The target is a blue (type 1) copper domain-containing protein from a Pseudonocardiales bacterium, and the starting design is a three-helix minibinder of 67 residues. None of these binders has been made or tested: every structure and every effect on binding is computed.

Target sequence: MAADGISTRSMIQRIRPGSAASTSSPAGHQVAVQMTDFHLALSDQPLTPGTYTFAAINAGHDEHAIEIDGPGVSDLRTPGVVQPGQSASLTVTLQPGTYDIYCPVGDHRAMGMEVHFTVNNAGNSAPGSGGATGGY

Starting design: SEYEEILYRMSRRVLRLMKRGDFDRAIRVVEMAMEFFRAVGSEEAEELLRRAERPRRLARERRRRAQ

Here is the predicted structure of the unmutated complex.
């Protein structure tokens, strides 16, 4: 397997040519999503509201993608498919509520590529907010 | 790991069998892999056993719909 340490990766634009403001403004919070055949793992589980970039890394043998659904978001997905050894990202503003991240390719969601997580309002921890997550 | 590769090969075989409508064999394939992981009993094997529940459930659902 050419894990690709990819000097030839399409991520070559990681360099910022010509910008004088060297302080990068990353896209808010970063969450790694490791995709395997057939599992998803997030680097961070508890999330507060805000703008998040989900960086999906395909560590599997099949092509994958991620799609997110939840409050304020309907079926937002990475473009196309992510080939083995490659990455793609998805930037989304999260609100309080329950979100679903999954792979929309074929039957991969049903095979196990799905994660639910709950976003809580960080400024006010209402009693039972976490306890009502998942509801039953 | 070698066990993750077994799970992957099992999962691909399950998908192919379901596409052909051979749901009984798809269920048997996943259950055989689960017996193997259960017998190994390591922490990694227990995690892979838990992951195998999803393809088992899917194959059983597809068989039910086809009846």
């Amino acid at each position: 397997m050419a894990a690709d340490g990819i000097s030839t990766r399409s991520m070559i634009q990681r360099i910022r040519p010509g910008s004088a403001a060297s302080t990068s403004s990353p896209a808010g919070h970063q969450v790694a999503v490791q995709m395997t055949d057939f599992h998803l793992a997030l680097s961070d589980q508890p999330l507060t509201p805000g703008t998040y970039t989900f960086a999906a890394i395909n560590a599997g043998h099949d092509e994958h993608a991620i799609e997110i659904d939840g409050p304020g978001v309907s079926d937002l997905r990475t473009p196309g498919v992510v080939q083995p050894g490659q990455s793609a990202s998805l930037t989304v503003t999260l609100q309080p509520g329950t979100y679903d991240i999954y792979c929309p390719v074929g039957d991969h969601r049903a095979m196990g590529m799905e994660v639910h997580f709950t976003v809580n309002n960080a400024g006010n921890s209402a009693p039972g907010s976490g306890g009502a997550t998942g509801g039953y | 790991s070698e066990y993750e590769e077994i799970l992957y090969r099992m999962s691909r075989r399950v998908l192919r069998l379901m596409k052909r409508g051979d749901f009984d064999r798809a269920i048997r394939v996943v259950e055989m892999a689960m017996e193997f992981f259960r017998a190994v009993g390591s922490e990694e094997a227990e995690e892979l056993l838990r992951r195998a529940e999803r393809p088992r459930r899917l194959a059983r659902e597809r068989r039910r719909r086809a009846q």

The binder meets the target with helices 1 and 3. On helix 1, Y8 lies against target D37 and H61, S11 touches target F38, R12 forms a salt bridge with target D62, and L15 rests on target F38, D107 and M111. On helix 3, R51 leans on target H39, while P55 and L58 gather around target M111. Binder R54 hydrogen-bonds to the backbone of target R109 and A110 and pairs with target E114, and binder R62 pairs with target D107.

Edits always name binder residues. Each variant is built on the running best, which at first is the starting design.

## Variant 1: E5P+Y8W+R54K

Is E5P+Y8W+R54K expected to keep, gain or lose binding?

Prediction: likely to keep it, and the starting design remains the running best.

Lysine at 54 stays against target M111 and G112 but gives up arginine's backbone hydrogen bonds and its salt bridge to target E114. Proline at 5 loses a faint touch on target H61. Meanwhile, tryptophan at 8 spreads onto target T36 and A59, and a shift of the binder brings its R12 against target D37, F38 and H61. Gains may offset losses, but the edits cannot be judged separately.

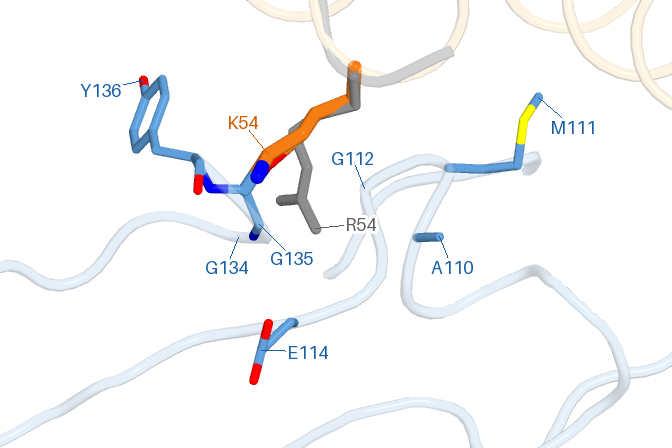
R54K near target A110, M111, G112 and E114, with the old side chain in gray, the new one in orange and target residues in blue. Only one of the repeated predictions is pictured each time, with dashes for its possible hydrogen bonds; the description keeps to bonds found in a majority of the models.

## Variant 2: R62Y

Which binds more tightly, R62Y or the running best?

Prediction: the running best, by a wide margin.

Arginine's salt bridge to target D107 becomes a hydrogen bond from tyrosine, and the binder moves. A neutral phenol seems a poor substitute for a positive charge beside this aspartate.

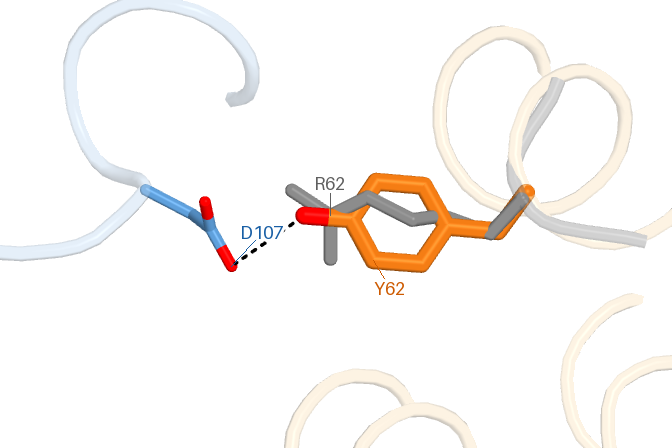
R62Y beside target D107.

## Variant 3: L15P

After L15P, how well does the binder bind?

Prediction: probably far less well, so leucine stays.

Leucine rests on target F38, D107 and M111, whereas the proline variant cannot be placed reliably. Proline lacks both leucine's reach and the backbone NH that a helix needs, so it may damage the contact and helix 1 together.

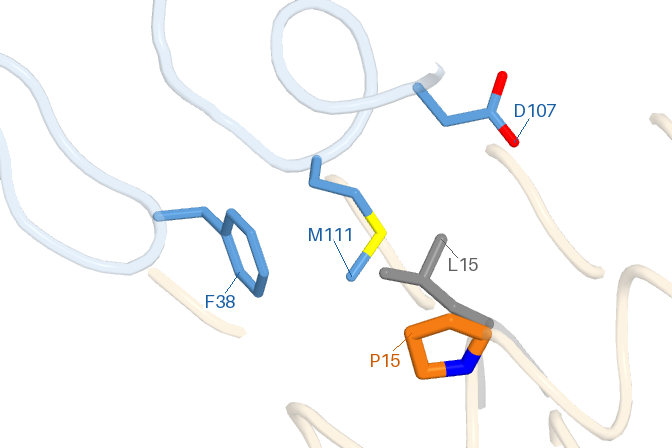
L15P overlaid on the earlier pose, with target F38, D107 and M111.

## Variant 4: L49A

Is L49A bad news for binding?

Prediction: no, binding improves, and this variant becomes the running best.

Neither leucine nor alanine at this helix 3 position makes lasting contact with the target. The binder does settle differently, and its E5 gains a hydrogen bond to target H61. The benefit is presumably indirect, and the contacts do not reveal how it arises.

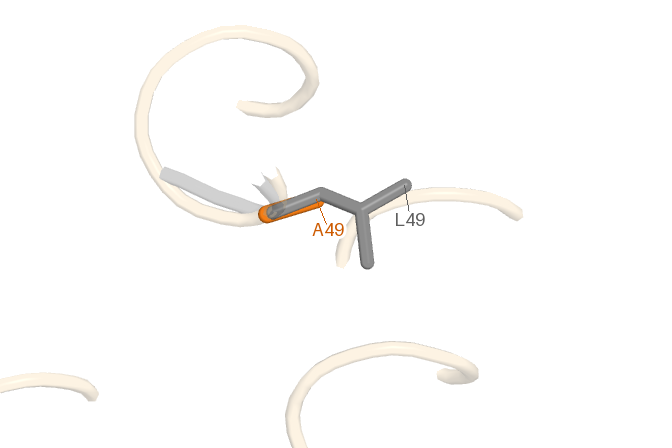
L49A, with no target residue near enough to draw.

## Variant 5: R54D

Should we expect R54D to keep, gain or lose binding?

Prediction: likely to lose a great deal, so the edit is dropped.

Arginine lies along target M111 and G112, hydrogen-bonds to the backbone of target R109 and pairs with target E114. With aspartate, no dependable binding arrangement emerges. A short, negative side chain probably cannot span this surface and would repel E114. The lysine tolerated in variant 1 is at least long and positive.

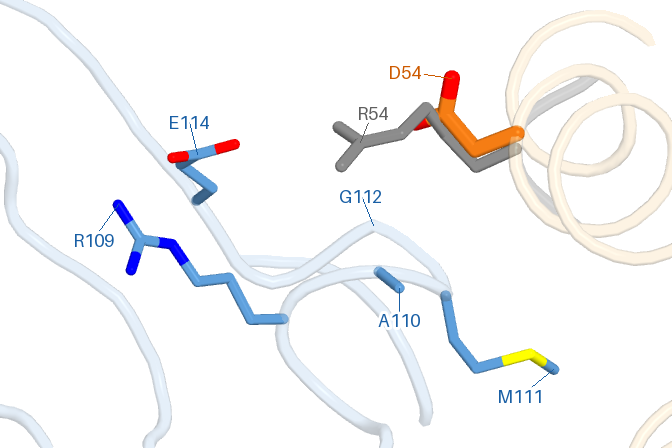
R54D overlaid on the earlier pose, with target R109, A110, M111, G112 and E114.

## Variant 6: L58V

Set L58V beside the running best: which holds the target more tightly?

Prediction: the running best, and by a lot.

Leucine sits against target A110 and M111. Valine touches both, and target D107 too, but with the binder docked in a different way. Being shorter and less suited to a helix, valine may be unable to support the earlier fit. Touching more residues need not mean fitting better.

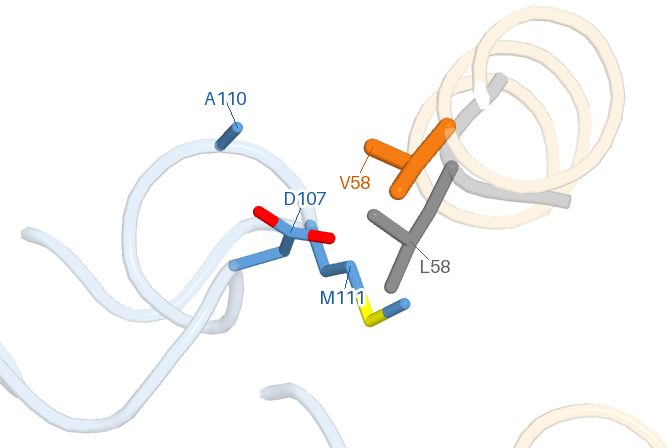
L58V with the old binder overlaid on the new pose, beside target D107, A110 and M111.

## Variant 7: S11R

How does the binder fare after S11R?

Prediction: it probably binds much more weakly, and serine is retained.

Serine sits directly against target F38, while the arginine variant finds no convincing place on the target. The likely problem is space: even near an acidic residue such as target D37, a long positive side chain needs room.

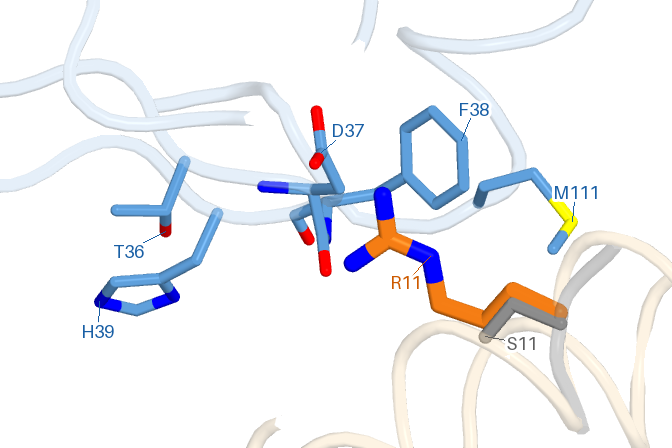
S11R overlaid on the earlier pose, with target T36, D37, F38, H39 and M111.

## Variant 8: L7Y

Does L7Y spell trouble for binding?

Prediction: no, binding rises, and L7Y joins L49A in the running best.

Leucine makes no consistent contact with the target, while the longer tyrosine just grazes target D37 and F38. The binder also adjusts so that its Y8 lies against target D62. Since the new ring's own contact is so light, the repositioning may account for some of the gain.

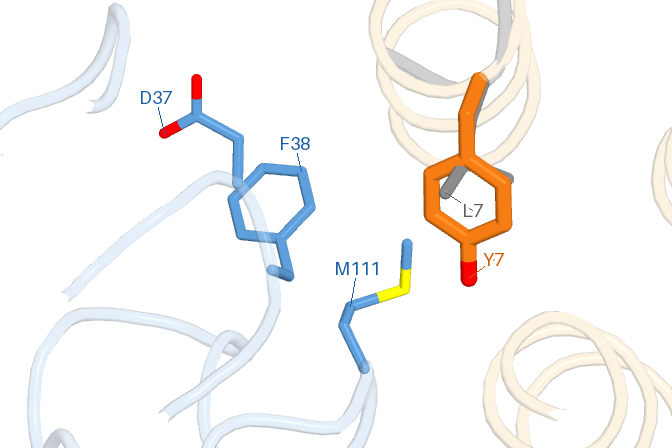
L7Y near target D37, F38 and M111.

## Variant 9: P55M

Is binding expected to hold, rise or fall with P55M?

Prediction: likely to fall sharply, so proline stays.

Proline nestles against target M111, but methionine only brushes target A110. As the binder shifts, its V14, L15 and M18 find new contacts, while E5 loses target H61, R51 loses target H39 and R54 comes off target M111. Proline's compact ring appears to let helix 3 sit where a longer side chain cannot.

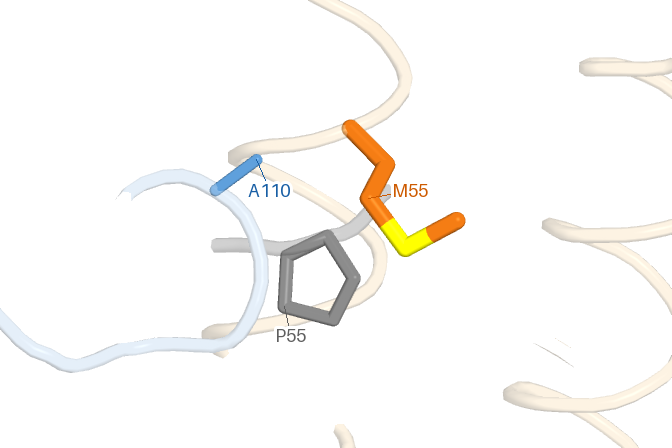
P55M with the old binder overlaid on the new pose, beside target A110.

## Variant 10: Y8F

Between Y8F and the running best, which is the tighter binder?

Prediction: the running best, which carries on unchanged.

Tyrosine touches target D37, F38, H61 and D62 and hydrogen-bonds to D62. Phenylalanine keeps only D37 and H61. The two side chains differ by a hydroxyl, which suggests that this group and its bond to the aspartate are useful in the current pose.

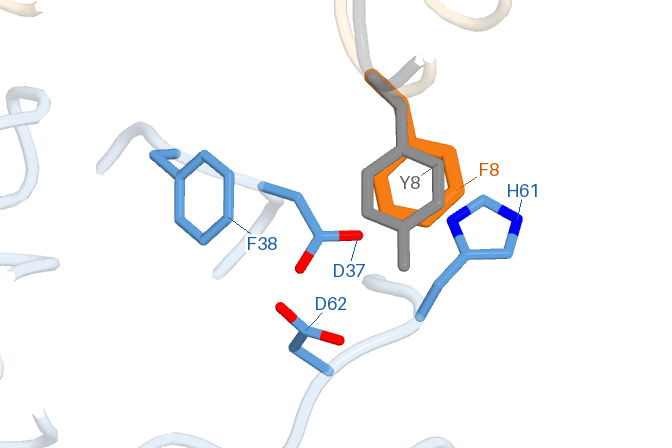
Y8F among target D37, F38, H61 and D62.

## Variant 11: P55K

With P55K in place, how good is binding?

Prediction: probably far poorer, and the edit is set aside.

Proline's fit against target M111 gives way to a complex with no trustworthy pose. Lysine is long, like methionine, and also brings a charge to a nonpolar contact. Both results point to a preference for something compact.

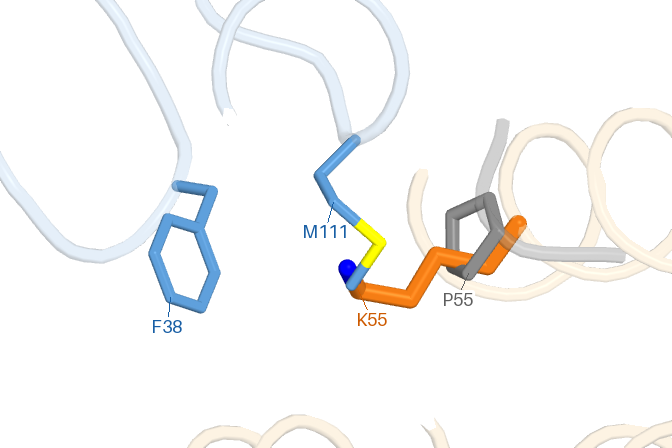
P55K overlaid on the earlier pose, with target F38 and M111.

## Variant 12: E5D

Does binding suffer with E5D?

Prediction: no, the news is neutral, and the running best keeps glutamate.

Glutamate hydrogen-bonds to target H61, which the shorter aspartate scarcely reaches. That bond apparently contributes little, a reason to doubt that it explains the gain from L49A.

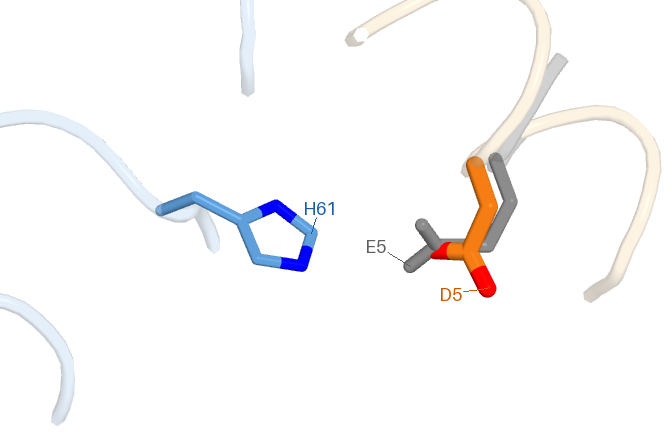
E5D beside target H61.

## Variant 13: R57A

Would R57A be expected to keep, gain or lose binding?

Prediction: likely to keep it, leaving the running best as it is.

Neither arginine nor alanine here engages the target in any sustained way. Unlike binder R54 and R62, this arginine has no steady partner across the interface, which probably makes it dispensable.

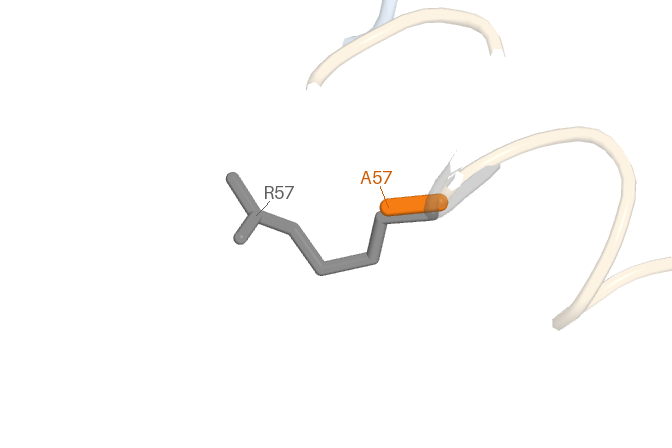
R57A, with no target residue within drawing range.

## Variant 14: R9V+P55I+L58Y

Compare R9V+P55I+L58Y with the running best: which binds more tightly?

Prediction: the running best, by far, so none of these edits is kept.

Position 9 stays off the interface. Isoleucine at 55 loses target M111 and only skims target A110. Tyrosine at 58 keeps A110 and hydrogen-bonds to target D107, but also leaves M111. The contacts gained and lost elsewhere match those of P55M, making position 55 a suspect, though this combination cannot prove it.

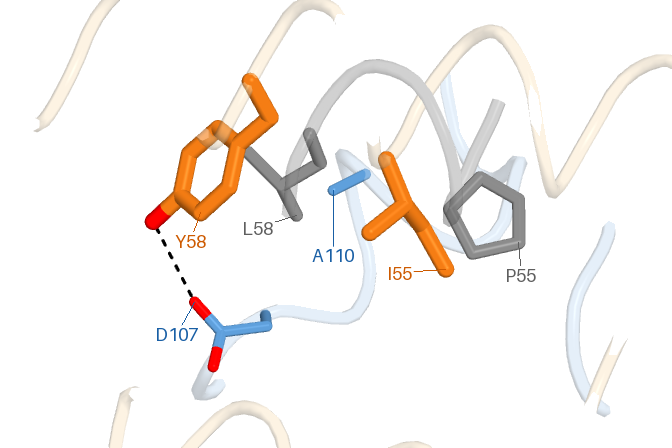
L58Y and P55I with the old binder overlaid on the new pose, beside target D107 and A110.

## Variant 15: L15Y+F23Y+L58F

After L15Y+F23Y+L58F, how well is the target bound?

Prediction: probably better than before, and all three edits enter the running best.

Tyrosine at 15 keeps leucine's contacts with target F38 and M111, extends to target D107 and H108, and hydrogen-bonds to the D107 backbone. Phenylalanine at 58 holds target A110 and M111 and adds D107. Position 23, on helix 2, remains out of contact.

Helix 1 also resettles. Binder S11 gains a hydrogen bond to the backbone of target D37, R12 meets D37, and Y8 reaches target T36. In exchange, binder E5 and Y8 leave target H61, and Y8 loses its bond to target D62. The larger rings plausibly cover the surface around M111 more fully, but no single edit can take the credit.

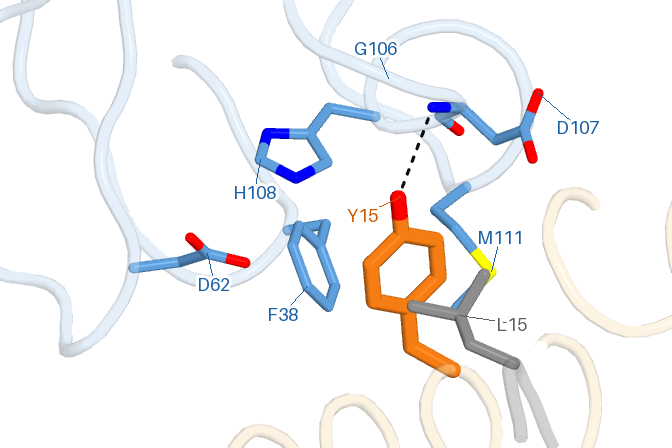
L15Y among target F38, D107, H108 and M111.

## Variant 16: R9E+S11Y+F58L

Is R9E+S11Y+F58L a setback for binding?

Prediction: yes, binding suffers badly, and the running best stands.

The variant has no reliable docked arrangement. Beforehand, binder R9 is off the interface, S11 hydrogen-bonds to the backbone of target D37 and F38, and F58 covers target D107, A110 and M111. Leucine at 58 is compatible with earlier designs, so crowding at 11 is the likelier cause, echoing S11R, though it is not isolated here.

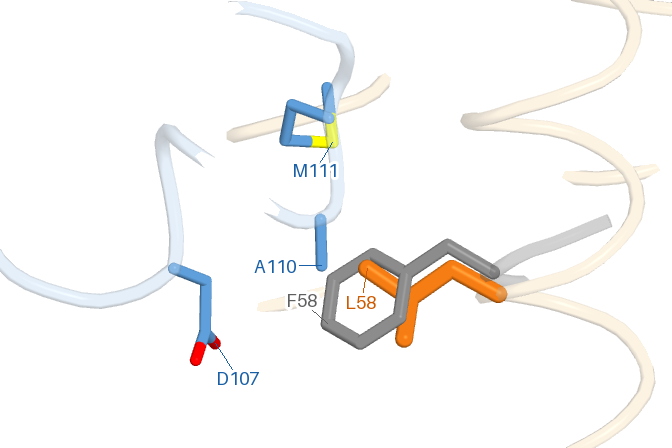
F58L beside target D107, A110 and M111.

## Variant 17: Y8L

Is Y8L expected to preserve, strengthen or weaken binding?

Prediction: likely to preserve it, and the running best keeps tyrosine.

Leucine retains target D37 but loses target T36, and binder R54 slips off target M111. Why so mild, given Y8F? Tyrosine's bond to target D62 is already gone in this background, so there is presumably less to lose.

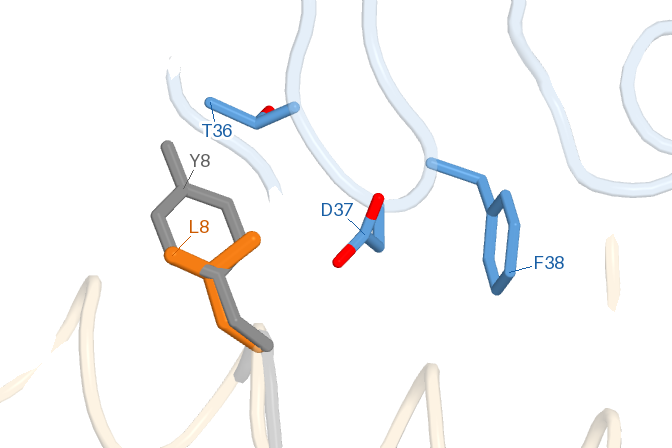
Y8L near target T36, D37 and F38.

## Variant 18: R51M

Which has the firmer hold on the target, R51M or the running best?

Prediction: the running best, by a large margin, so arginine stays.

Arginine both leans on target H39 and hydrogen-bonds to it, whereas the methionine variant yields no credible pose. Methionine offers length but neither charge nor a hydrogen-bond donor, so arginine's polar tip seems to be what matters.

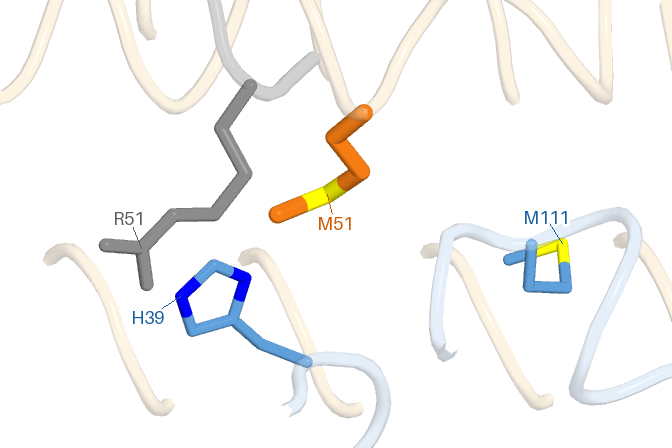
R51M overlaid on the earlier pose, with target H39 and M111.

## What this target wants

The best design overall is variant 15, carrying L7Y+L15Y+F23Y+L49A+L58F. It is predicted to bind far better than the starting design, with a confidently modelled interface.

Final design: SEYEEIYYRMSRRVYRLMKRGDYDRAIRVVEMAMEFFRAVGSEEAEELARRAERPRRFARERRRRAQ

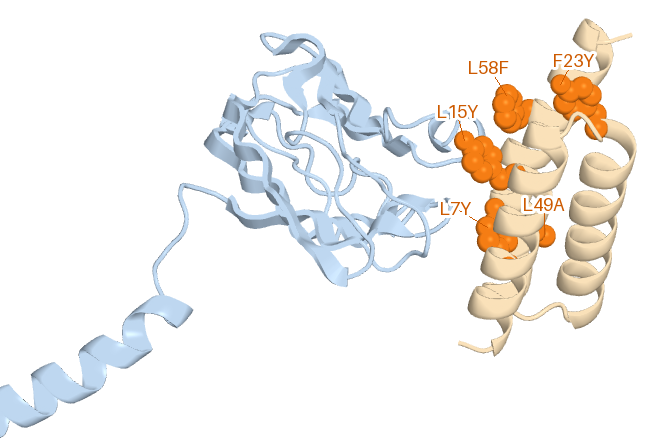
The final complex, with the target in pale blue, the binder in pale orange and side chains that differ from the start as orange spheres.

The predictions favor close nonpolar contact around target M111, supplied by binder V14, Y15, P55 and F58. Aromatic rings at 15 and 58 do well, although they arrive together, alongside F23Y. Position 55 favors compact proline, and position 11 favors small serine, which fits against the backbone of target D37 and F38.

Around this center, the predictions favor arginines with specific partners: binder R51 with target H39, R54 with target E114 and the R109 backbone, and R62 with target D107. Binder R12 pairs with target D37, though it is never varied. Tyrosine at 7 and alanine at 49 each help, perhaps by adjusting how the binder sits. Positions 5 and 57 look forgiving, while the needs of position 8 depend on the pose.

The predictions argue against bulk at 11 or 55, proline at 15, valine at 58, a negative charge at 54, and neutral replacements for the arginines at 51 and 62.